Interviewer: The target is a tetratricopeptide repeat protein from Providencia, possibly a single domain of it: MAQFYLAEMYFEGKGVSKNYSRAIEWYIKSANQGYADAQLELGYLYYYGDVIKQDKDKASELFKKACLNGIEDYDELCAEWR

The starting design is an 82-residue minibinder: SVTFAQAQANGGLVDLDEIGRLVRRWVESGRAPSPEEVARLTDYEVFRSLLRVNYALRRAERRGDAAAADTLRRARDVLRAR

Computed backbone of the complex, before any changes:
């Protein structure tokens, strides 16, 4: 949880200068701990490839993990794993 | 009915940058798409639009942008109703 909020701070530049590399480091640590919000966010980053090299297979894996860990309001994304 | 894997495999009818620009215009104008505008979309375009809208909504909620979040929820409702 704290790792996720650190990632958000760096991603949005909240109280710190925006830093996507540090944000991604913290998202990865949080996602590896099973935090669904971090898995979802990292999935989007890999899917769109704006700030990290696009990897749609990694995005798919992370979206699946987020869905299995109970992310809400993403029924369209999660339908195939429910 | 359209799964994430199917949408990923069929990825070319509407450019992802185009969807991102549409969502940004909705937020900037405060106007969600009409049912008529959405009715012209294929199922794959609806799925990809919902994926993008949900991402934007997540970001808007996290930064506390109530106006953007409200517009994006209305857009999500119209897309889901198709």
């Amino acid at each position: 949880m704290a790792q996720f909020y650190l990632a958000e701070m760096y991603f949005e530049g909240k109280g710190v200068s925006k830093n996507y590399s540090r944000a991604i480091e913290w998202y990865i640590k949080s996602a590896n701990q099973g935090y669904a919000d971090a898995q979802l966010e990292l999935g989007y980053l890999y899917y769109y490839g704006d700030v990290i090299k696009q990897d749609k297979d990694k995005a798919s894996e992370l979206f699946k993990k987020a869905c299995l860990n109970g992310i809400e309001d993403y029924d369209e994304l999660c339908a195939e794993w429910r | 009915s359209v799964t994430f894997a199917q949408a990923q495999a069929n990825g070319g009818l509407v450019d992802l940058d185009e969807i991102g620009r549409l969502v940004r215009r909705w937020v900037e104008s405060g106007r969600a798409p009409s049912p008529e505008e959405v009715a012209r979309l294929t199922d794959y375009e609806v799925f990809r639009s919902l994926l993008r809208v949900n991402y934007a909504l997540r970001r808007a909620e996290r930064r506390g942008d109530a106006a953007a979040a409200d517009t994006l929820r209305r857009a999500r409702d119209v897309l889901r109703a198709r």

What is the site like?

Designer: It is mostly helical, with an aromatic patch including the target's Tyr44, Tyr47, Tyr48 and Phe63. Around that lie acidic residues such as Glu8, Asp37, Glu41 and Glu76, and the basic Lys56. The binder's fourth helix supplies much of the contact. All structures and binding changes here come from computer prediction, with nothing measured in the lab.

Interviewer: What does the binder mutation G11E do?

Designer: Predicted binding is stronger. The glycine, in the first helix, has no lasting contact, whereas glutamate forms a salt bridge with the target's Lys56, a likely source of the gain. Nearby, the binder's Phe4 picks up the target's Trp81, though its Leu16 loses contacts. This becomes the best design so far.

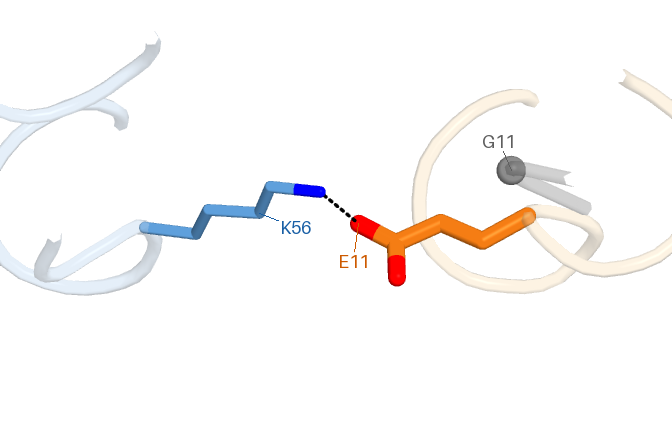
G11E beside the target's Lys56, with the old side chain gray, the new one orange and target residues blue. The close-ups each come from a single predicted structure, whose polar contacts are dashed; some don't hold up in repeat predictions, and the text doesn't count them.

Interviewer: And R52Y, in the fourth helix?

Designer: The predicted effect is negative. Both side chains rest against the target's Tyr48, but the hydrogen bond to it involving the backbone disappears. The binder also shifts, and its Thr3 lets go of the target's Glu80. Arginine stays.

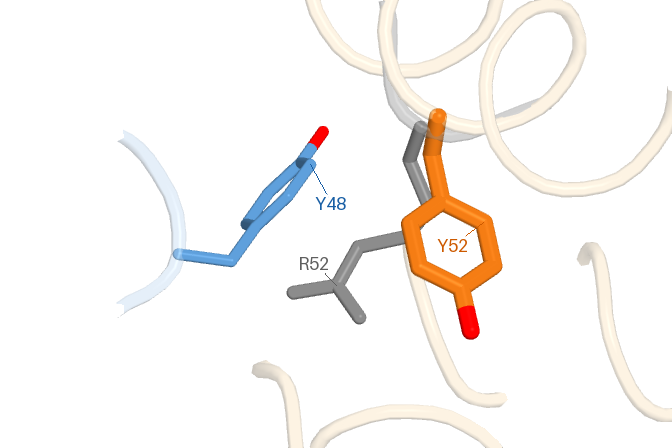
R52Y with the target's Tyr48.

Interviewer: How does Y55R fare?

Designer: It is predicted to destabilize the complex severely. The tyrosine, also in the fourth helix, lies against the target's Tyr44 and Tyr48. With arginine, no reliable binding arrangement emerges, which suggests that a flexible, charged chain cannot replace the ring.

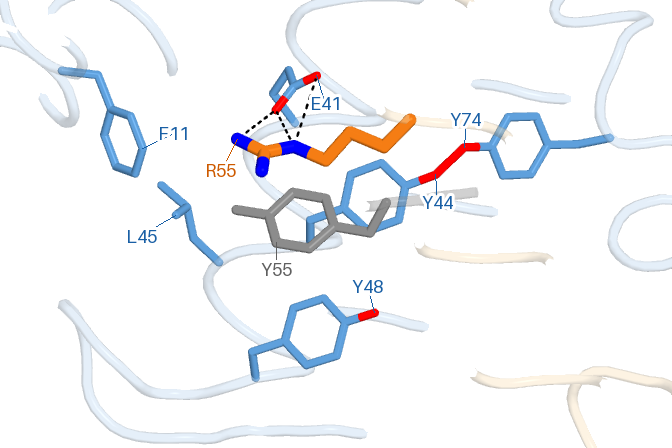
Y55R among the target's Glu41, Tyr44 and Tyr48.

Interviewer: What about L16F, in the second helix?

Designer: Predicted binding is essentially unchanged. Leucine only grazes the target's Tyr47 and Lys56. Phenylalanine settles against Tyr47, but contacts elsewhere are both gained and lost, and leucine is kept.

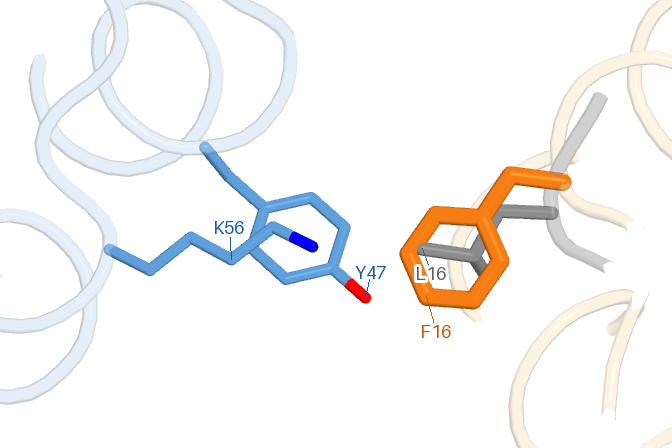
L16F near the target's Tyr47 and Lys56.

Interviewer: Back in the fourth helix, what happens with L51T?

Designer: The predicted effect is strongly negative. Leucine nestles against the target's Tyr44 and Tyr47, and the threonine mutant cannot be placed with confidence. Threonine is shorter, more polar and less suited to a helix, and any of these could matter.

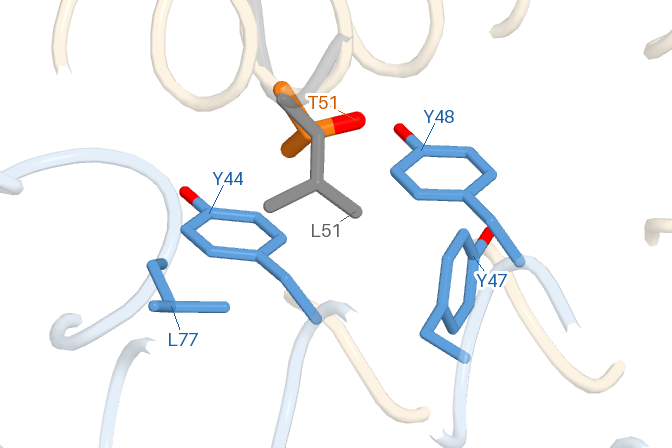
L51T with the target's Tyr44, Tyr47, Tyr48 and Leu77.

Interviewer: And R62W, further along that helix?

Designer: The predicted effect is neutral. Arginine touches the target's Phe4 and forms salt bridges with its Glu8 and Glu41. Tryptophan gives those up but spreads across the target's Tyr5, Glu8 and Glu12, which may compensate. Arginine is retained.

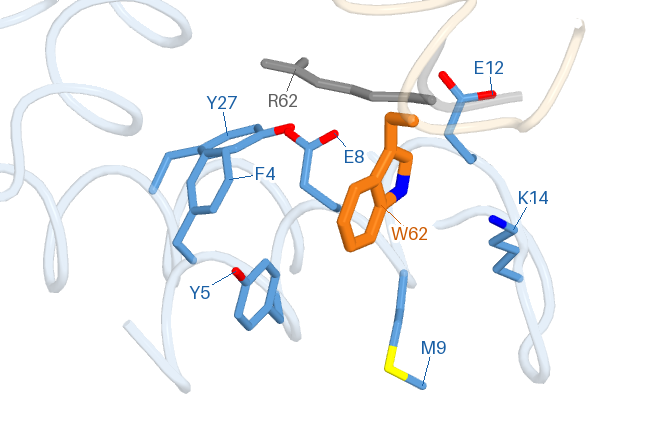
R62W with the target's Phe4, Tyr5, Glu8 and Glu12.

Interviewer: What does E11L do?

Designer: Predicted binding is far weaker. Leucine cannot form glutamate's salt bridge with the target's Lys56, and the modelled complex becomes too uncertain to interpret. A greasy side chain seems unsuited to this charged spot.

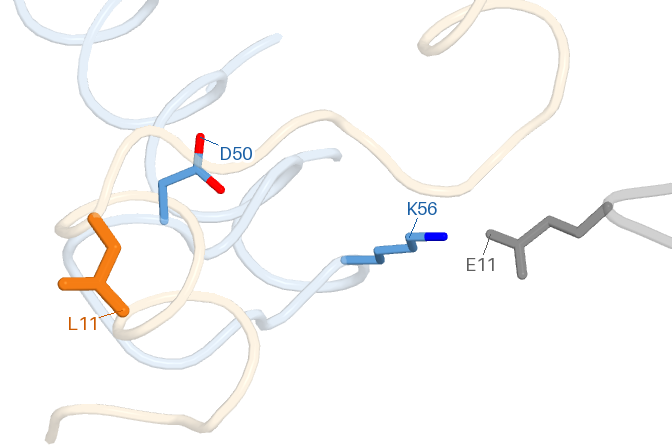
E11L laid onto the earlier design's pose, with the target's Asp50 and Lys56.

Interviewer: How about R48E, in the fourth helix?

Designer: It is predicted to stabilize the complex greatly. Glutamate hydrogen-bonds to the target's Tyr47, as arginine does, and also lies against it. The binder's Gln8 now does both as well, although its Leu51 loses the target's Tyr44 and its Arg58 loses Glu41. A closer fit around Tyr47 may explain the gain. G11E/R48E is now the best design so far.

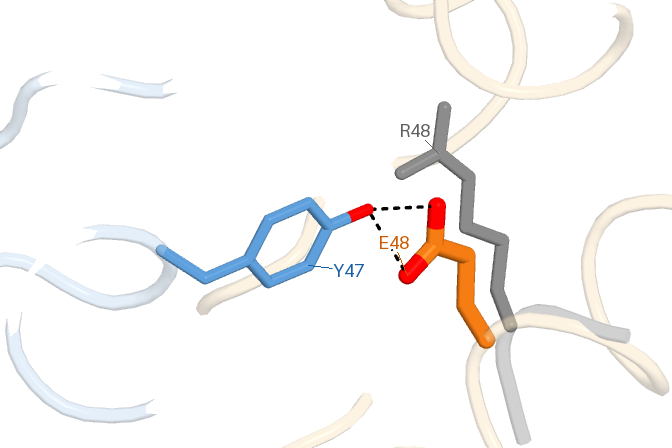
R48E with the target's Tyr47.

Interviewer: On that background, what about E11S?

Designer: Predicted binding is weaker. Serine hardly reaches the target's Lys56, so the salt bridge goes. Taken with glycine and leucine, this suggests that the position needs glutamate's charge and reach, so it stays.

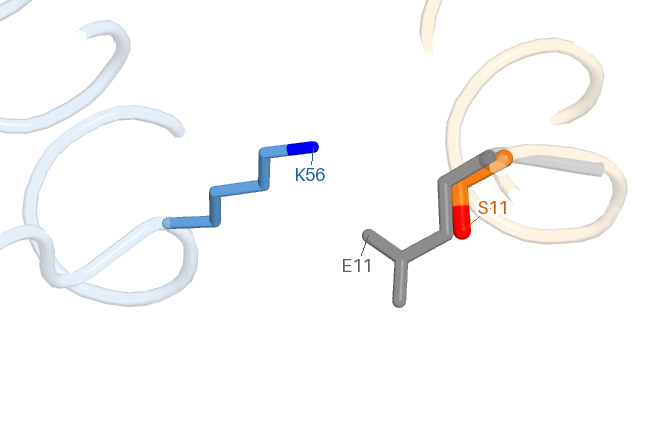
E11S with the target's Lys56.

Interviewer: And R58W, in the fourth helix?

Designer: The predicted effect is negative. Arginine pairs with the target's Asp37 and leans on its Leu40. Tryptophan touches both, plus the target's Phe4, but the added surface apparently does not repay the lost salt bridge.

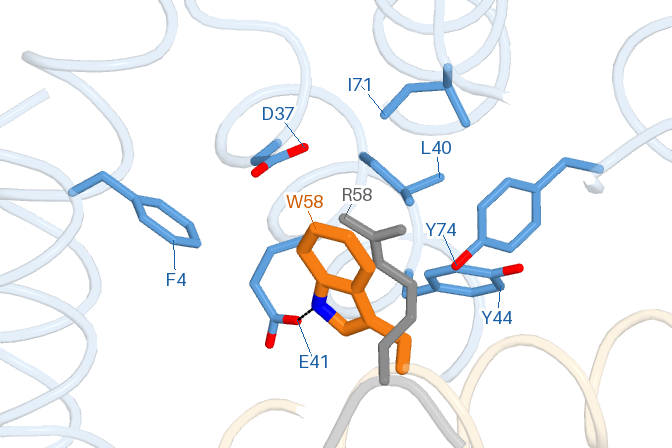
R58W with the target's Phe4, Asp37 and Leu40.

Interviewer: What happens with R62Y?

Designer: This mutant is predicted to destabilize the complex. Tyrosine keeps arginine's contact with the target's Phe4 and Glu8 but loses the salt bridges to Glu8 and Glu41. Unlike tryptophan, it finds no new partners, which may explain the difference, although that mutant lacks R48E.

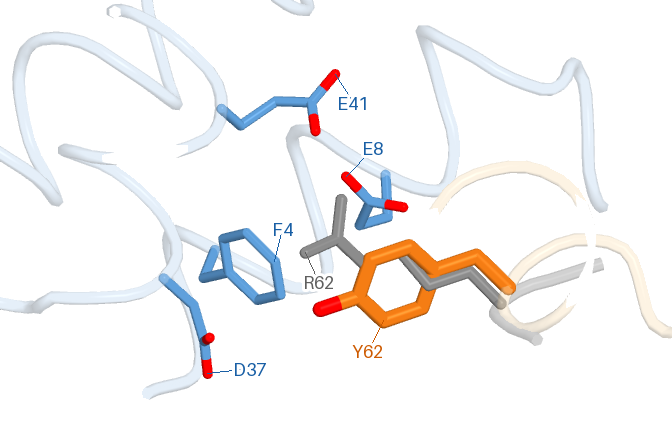
R62Y with the target's Phe4, Glu8 and Glu41.

Interviewer: How does L51F fare?

Designer: Predicted binding weakens. Leucine here touches the target's Tyr47, while phenylalanine also reaches Tyr44, Phe63, Tyr74 and Leu77. Those extra contacts do not explain the decline. Given the threonine result, the position may want a nonpolar side chain of about leucine's size.

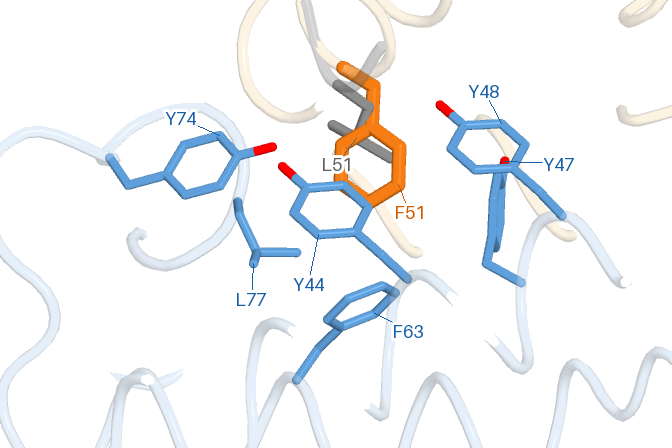
L51F among the target's Tyr44, Tyr47, Phe63, Tyr74 and Leu77.

Interviewer: What about R80H, in the fifth helix?

Designer: The predicted effect is negative. Arginine forms salt bridges with the target's Asp73 and Glu76. Histidine, shorter and mostly uncharged, hydrogen-bonds to Glu76 but loses Asp73, so reach and charge probably both count.

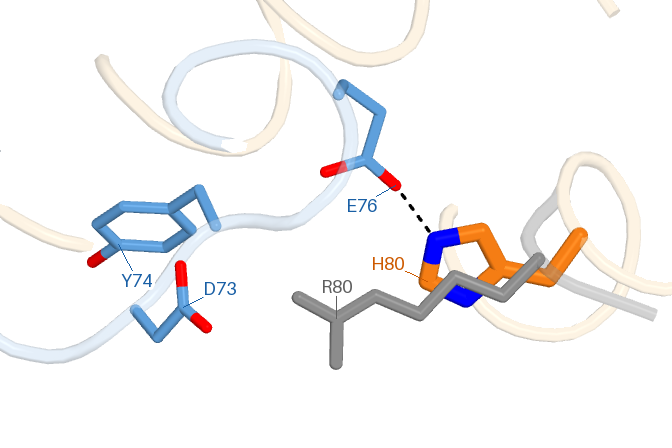
R80H with the target's Asp73 and Glu76.

Interviewer: And N54R, in the fourth helix?

Designer: Predicted binding is much weaker. Like asparagine, arginine touches the target's Tyr74, and it adds a salt bridge to Glu76 and a hydrogen bond to the backbone of Asp73. However, the binder's Gln8 loses the target's Tyr47, and its Arg59 loses the salt bridge to the target's Glu8. The longer chain may disturb how the whole binder sits.

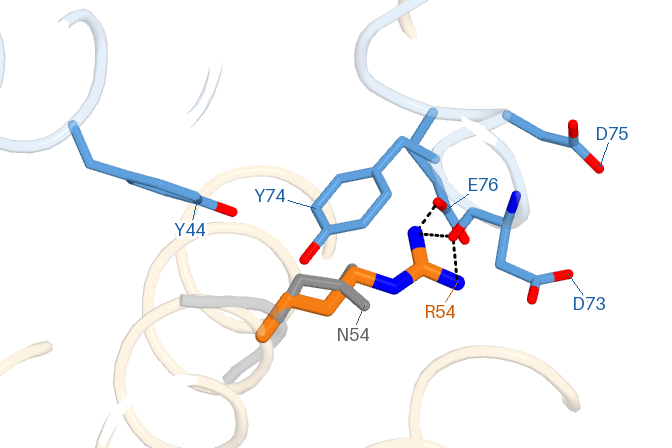
N54R with the target's Asp73, Tyr74 and Glu76.

Interviewer: What does N54F do?

Designer: It is predicted to destabilize the complex sharply. The ring keeps asparagine's contact with the target's Tyr74, but the binder's Phe4 and Ala5 lose their backbone hydrogen bonds to the target's Glu80, and its Gln8 loses the bond to Tyr47. Both larger residues disrupt distant contacts, which points to limited room. Asparagine stays.

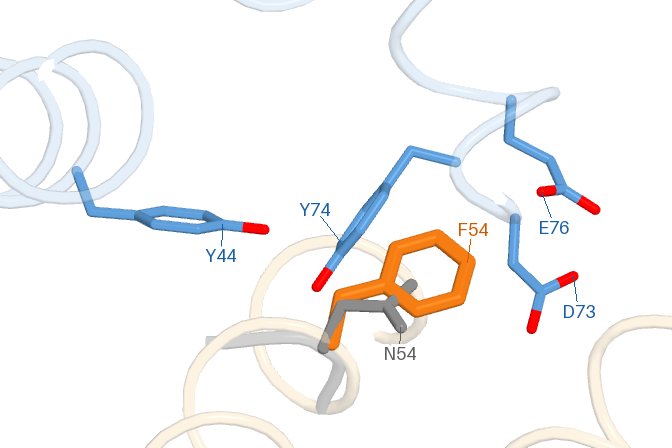
N54F with the target's Tyr44 and Tyr74.

Interviewer: And R76Q, in the fifth helix?

Designer: The predicted effect is negative. Arginine only brushes the target's Asp73, and glutamine makes no lasting contact. The binder's Arg80 also loses its salt bridge to Asp73, but that happens in other mutants too. Removing positive charge near an acidic patch is a plausible, though uncertain, cause.

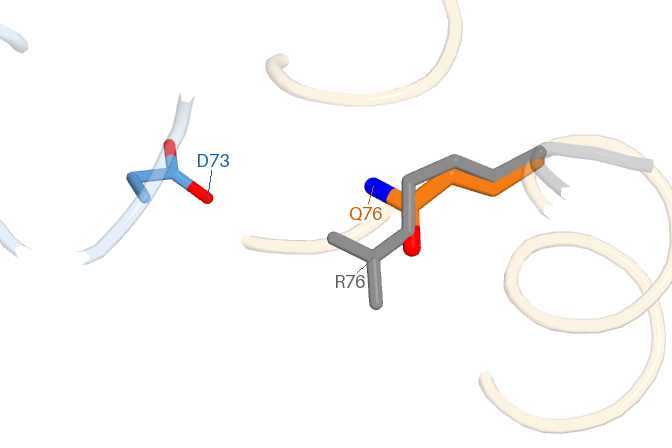
R76Q with the target's Asp73.

Interviewer: Which design comes out best overall?

Designer: G11E/R48E, with a confidently modelled interface and far stronger predicted binding than the start. Its sequence is: SVTFAQAQANEGLVDLDEIGRLVRRWVESGRAPSPEEVARLTDYEVFESLLRVNYALRRAERRGDAAAADTLRRARDVLRAR

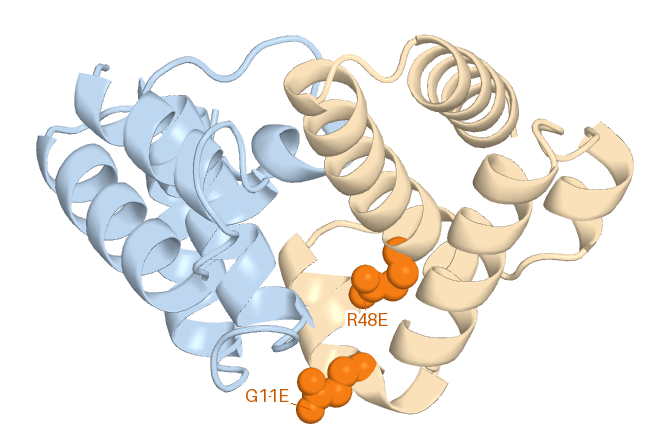
The whole final complex, with the target pale blue, the binder pale orange and the side chains that differ from the start as orange spheres.

Interviewer: So what does this target want from a binder?

Designer: The predictions favor glutamate at binder position 11, facing the target's Lys56, and at 48, against its Tyr47. On the aromatic patch they favor the binder's Leu51, Arg52 and Tyr55, with the compact Asn54 beside the target's Tyr74. The binder's Phe4 also fits among aromatic residues, though no mutant tests it.

Toward the acidic residues, they favor arginine at binder positions 58, 62, 76 and 80, with tryptophan tolerated at 62. The binder's Arg59 is untested but forms salt bridges too. They argue against bulk at 54, arginine at 55, threonine or phenylalanine at 51, and losing the charge at 11. Swapping a salt bridge for a ring brings no predicted gain here, and extra contacts alone do not mean stronger predicted binding.